Substitutions in a minibinder against a DUF3067 domain-containing protein

The starting design was an 85-residue minibinder that laid its first helix across a DUF3067 domain-containing protein, with support from its second helix and a later loop. Nothing was measured at the bench: all structures and effects on binding were computed.

Target sequence: MTGEDLRQLLLNKWGRSYDVQLRRTQGKIFLQVMWKYLEQASFPLSEAEYKAHLDSIASYLNEFGGVGQVRTYITQTRDRPRLGKAVSIPLDLGERASEWLL

Starting binder sequence: MTEERFKKAFLMLLHIILTALQDGEDYEEAMKDLIKLAKSYKASIGKKFSFPEFLKNLNLKERLKQYKGVDIDEFIELIKRRMNQ

In the middle of helix 1, the binder's A9, L11, M12, H15 and I16 covered a hydrophobic surface that included target L22, Y60, F64 and W100. Salt bridges ringed this patch, joining binder R5 and K8 to target E63, binder D23 and E25 to target R23, binder E29 and D33 to target R24, and binder K68 to target E49. Each trial modified the best design so far, called the baseline.

In trial 1, A30P shifted predicted binding favorably. In helix 2, alanine had rested against target R24, whereas proline only grazed it. Elsewhere, binder I16 moved from target R23 and R24 to target I29, and binder M12 reached target W100, so the benefit may have come from a reseating of the hydrophobic face. The A30P design became the baseline.

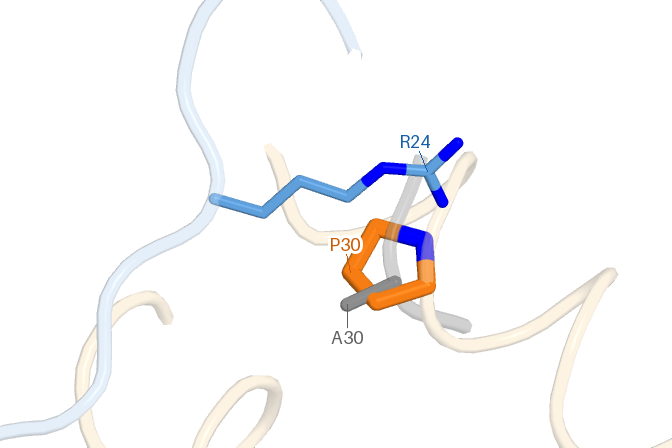
A30P beside target R24, with the old side chain in gray, the new one in orange and the target in blue. The close-ups each come from a single predicted structure, whose polar contacts are dashed; some don't hold up in repeat predictions, and the text doesn't count them.

In trial 2, E4K+D23M produced much weaker predicted binding. Binder E4 in helix 1 had no steady partner, and lysine only brushed target E63. Methionine at position 23 lay against target R23 but could not replace aspartate's salt bridge, a plausible cost, although this trial alone could not separate the two substitutions.

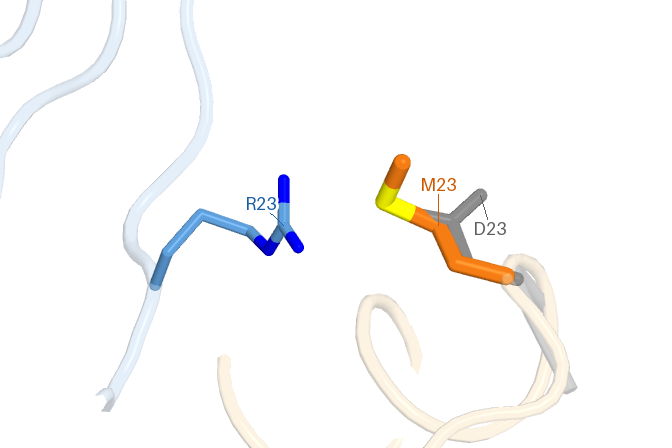
D23M beside target R23.

When L37F was introduced in trial 3, modelled binding was essentially unchanged. Leucine in helix 2 had already contacted target W100. Phenylalanine kept that contact and also reached target E99, but the extra surface brought no evident gain, and leucine was retained.

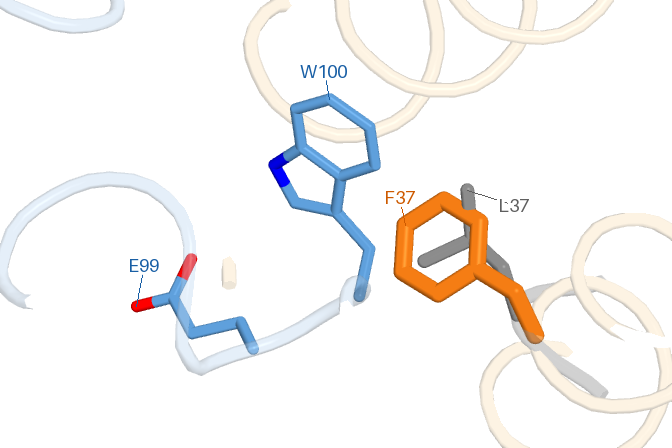
L37F with target E99 and W100.

Versus the baseline, the R5T variant of trial 4 was predicted to be about as good a binder. Arginine in helix 1 had formed a salt bridge with target E63 and hydrogen bonds to the backbone of target E63 and R96, but had also sat near the positive charge of R96. Threonine hydrogen-bonded to target E63 and still touched target F64. Relief of repulsion may have offset the lost bonds, and the baseline stood.

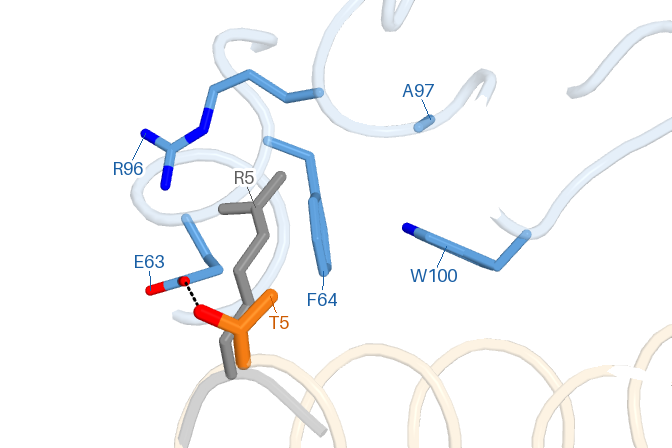
R5T with target E63, F64, R96 and W100.

The R5W+K68M variant of trial 5 fell far short of the baseline in computed binding. Tryptophan spread over target E63, F64, R96 and W100 without arginine's polar bonds. In the binder's loop, K68 had leaned on target L45 and paired with target E49, while methionine merely skimmed target P44. Both positions lost salt bridges, so neither could be blamed alone.

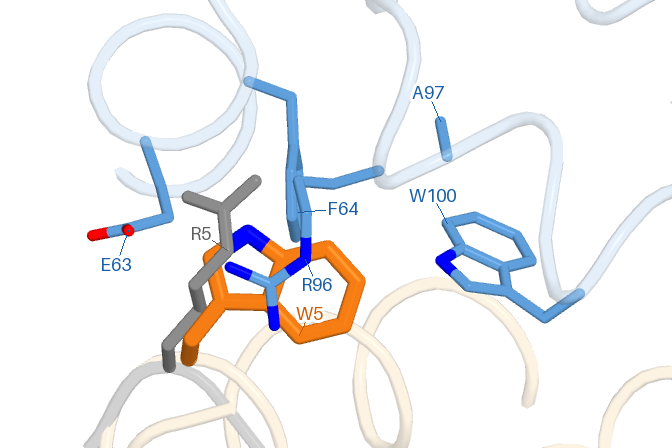
R5W with target E63, F64, R96 and W100.

In trial 6, K36L+K68F shifted predicted binding sharply for the worse. Position 36 in helix 2 gave up target L102 for glancing contact with target A97 and S98. Phenylalanine at 68 settled against target P44 and L45 but lost the salt bridge to target E49. The new hydrophobic contacts apparently did not repay the loss of the two lysines.

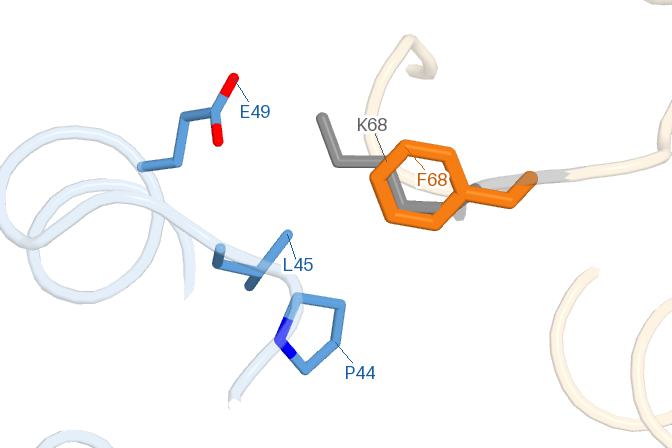
K68F with target P44, L45 and E49.

What R5Y+L37A produced in trial 7 was weaker modelled binding. Tyrosine gained a hydrogen bond to target W100 but surrendered the salt bridge to target E63. Alanine still reached target W100, though with less hydrophobic surface to offer than leucine. Either substitution could have contributed.

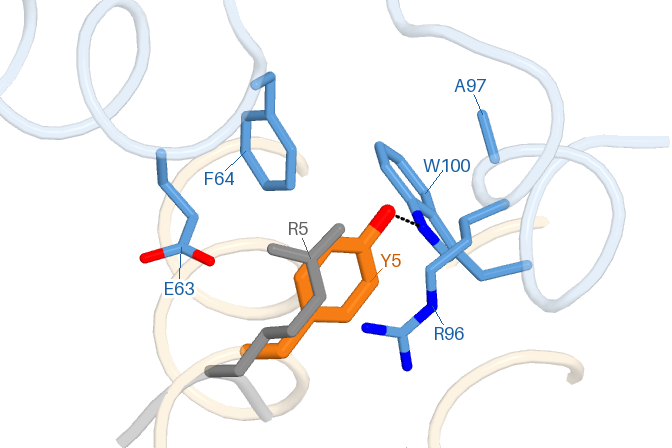
R5Y with target E63, F64, R96 and W100.

When K8E+K68S entered the baseline in trial 8, predicted binding was greatly weakened. Glutamate at position 8 in helix 1 kept a hydrogen bond to target S59 but could not pair with target E63 as lysine had. Serine at 68 made no lasting contact. Removing positive partners from two target glutamates was a likely cause.

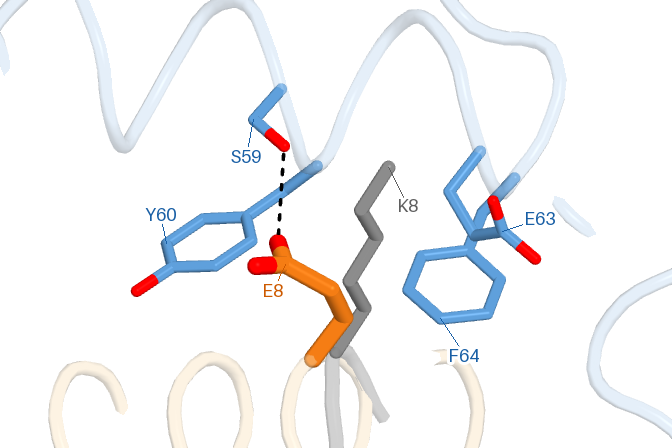
K8E with target S59, Y60, E63 and F64.

In trial 9, the variant with E4K alone was expected to bind about as well as the baseline and was not kept. Lysine again only brushed target E63 from a previously unengaged position. This pointed to D23M, with its lost salt bridge, as the main liability in trial 2.

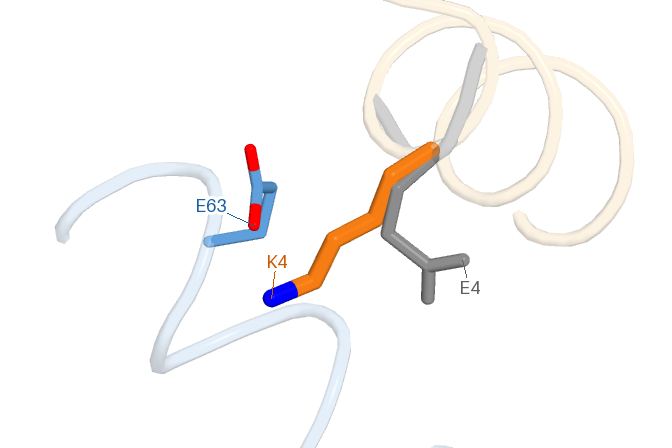
E4K beside target E63.

The Y67S variant of trial 10 badly underperformed the baseline in predicted binding. This loop tyrosine had made only faint contact with target H53, and serine made no steady contact, so direct interactions did not explain so large a loss. The ring may have supported the loop, since neighboring binder K68 also slipped off target L45.

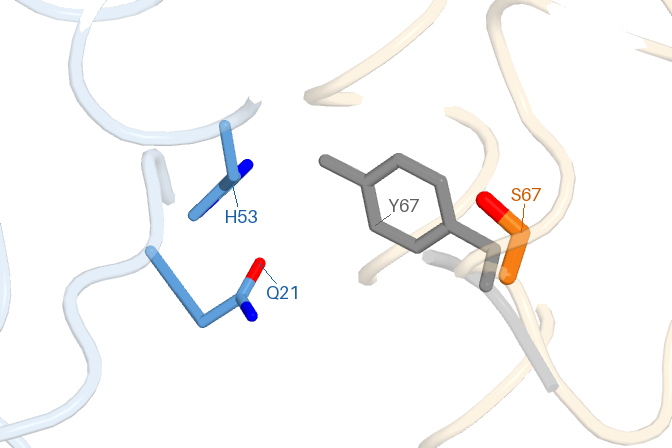
Y67S with target Q21 and H53.

In trial 11, K7E+M12F left computed binding about where it was. Position 7 in helix 1 had no steady target partner in either form. Phenylalanine at 12 kept methionine's contacts with target L22, Y60, F64, L93 and W100 and added target I29. The pocket seemed to accept either large hydrophobic side chain, and the baseline was retained.

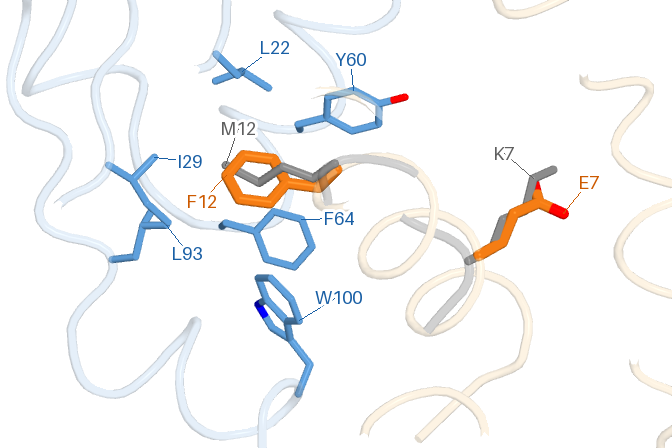
M12F and K7E with target L22, I29, Y60, F64, L93 and W100.

In trial 12, K8L+L37K yielded weaker predicted binding. Leucine at 8 lay against target Y60, E63 and F64 but lost lysine's salt bridge and its hydrogen bond to target S59. Lysine at 37 stayed on target W100 and bonded to its backbone. As in trial 8, the result was consistent with a preference for lysine at 8, without isolating it.

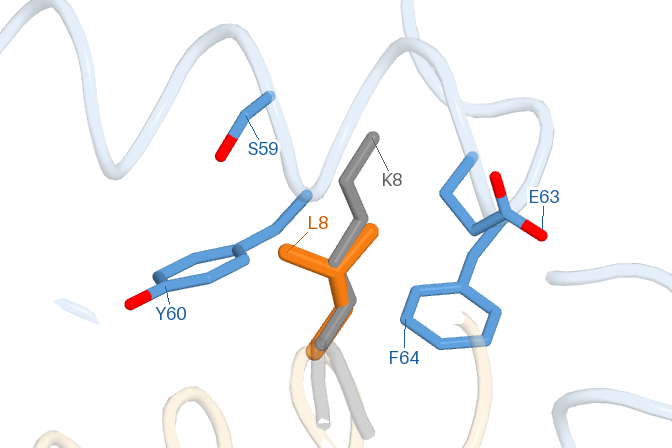
K8L with target S59, Y60, E63 and F64.

When K65W was introduced in trial 13, modelled binding was greatly weakened. Both side chains at this loop position touched target E49, so the local contacts explained little. A positive charge may have suited that acidic neighbor better, or the bulky ring may have disturbed the fit, as binder I16 lost target I29 and binder R5 lost target R96.

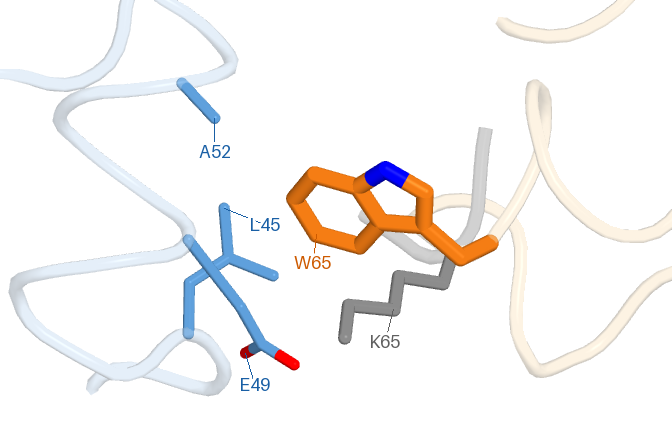
K65W with target L45, E49 and A52.

Versus the baseline, the L11I+H15W variant of trial 14 was predicted to be much the weaker binder. Both original helix 1 residues had rested on target Y60, with histidine also hydrogen-bonding to it. The variant could not be placed reliably on the target, so its contacts were unknown. Crowding around target Y60 was one possible explanation.

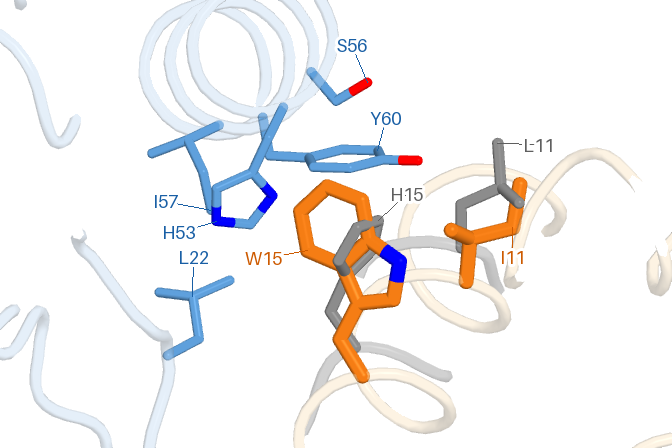
H15W and L11I with target L22, H53, S56, I57 and Y60.

The R5T+Q66H variant of trial 15 underperformed the baseline in computed binding. Threonine again hydrogen-bonded to target E63, and histidine in the loop reproduced glutamine's contacts with target L45 and H53, including the hydrogen bond. Because R5T alone had been neutral, suspicion fell on Q66H or the combination. The contacts offered little explanation, though binder K68 lost touch with target L45.

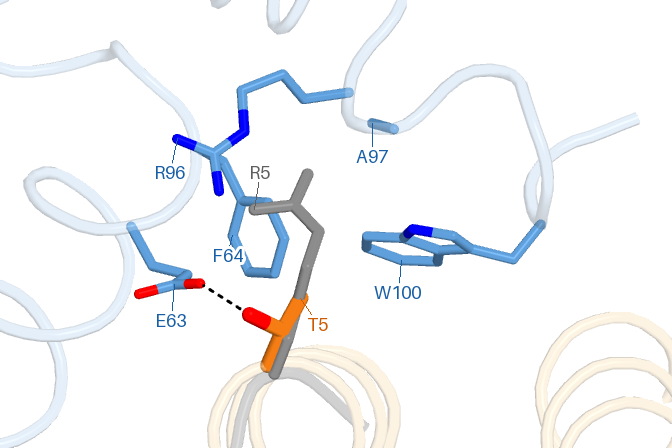
R5T with target E63, F64, R96 and W100.

In trial 16, R5E+D33N shifted predicted binding favorably. Glutamate at 5 turned the repulsion from target R96 into a salt bridge and touched target W100, although it now sat near the like charge of target E63. In helix 2, asparagine at 33 exchanged aspartate's salt bridge with target R24 for a hydrogen bond to the backbone of target L101 and contact with target L102. Together they may have secured the target's C-terminal end, but neither was tested alone. Both were kept.

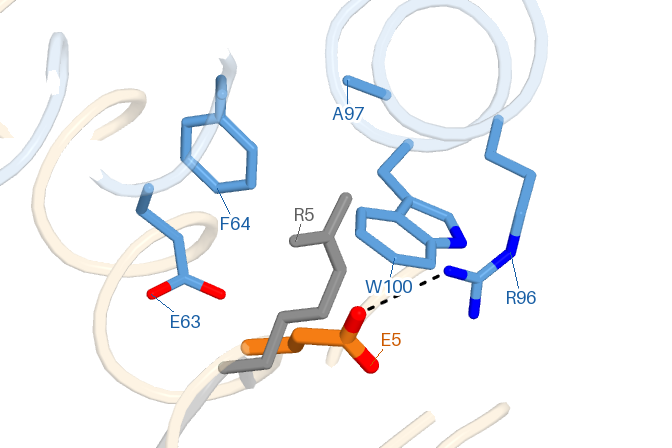
R5E with target E63, F64, R96 and W100.

The best design overall therefore carried R5E+A30P+D33N. It was predicted to bind far better than the starting design, with a confidently modelled interface.

Final binder sequence: MTEEEFKKAFLMLLHIILTALQDGEDYEEPMKNLIKLAKSYKASIGKKFSFPEFLKNLNLKERLKQYKGVDIDEFIELIKRRMNQ

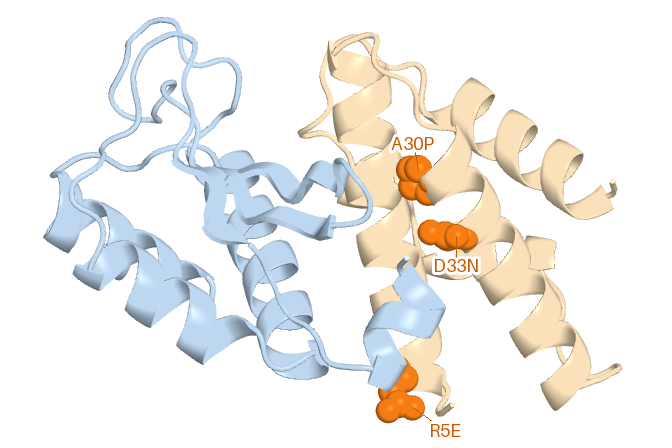
The final complex, with the target in pale blue, the binder in pale orange and the side chains that differ from the start as orange spheres.

Against this target, the predictions favored a hydrophobic helix face, with methionine or phenylalanine at binder position 12 among target L22, Y60, F64 and L93, isoleucine at 16 beside it, and binder L11 and H15 on target Y60. At the rim they favored complementary charges: lysine at 8 for target E63, aspartate at 23 for target R23 and lysine at 68 for target E49, although these were changed only in paired substitutions. The predicted gains came from proline at 30 and from glutamate at 5 together with asparagine at 33. The changes to avoid were trading rim salt bridges for hydrophobic contact, placing isoleucine at 11 together with tryptophan at 15, and disturbing the binder's loop from K65 to K68, since every variant altered there was predicted to bind less well.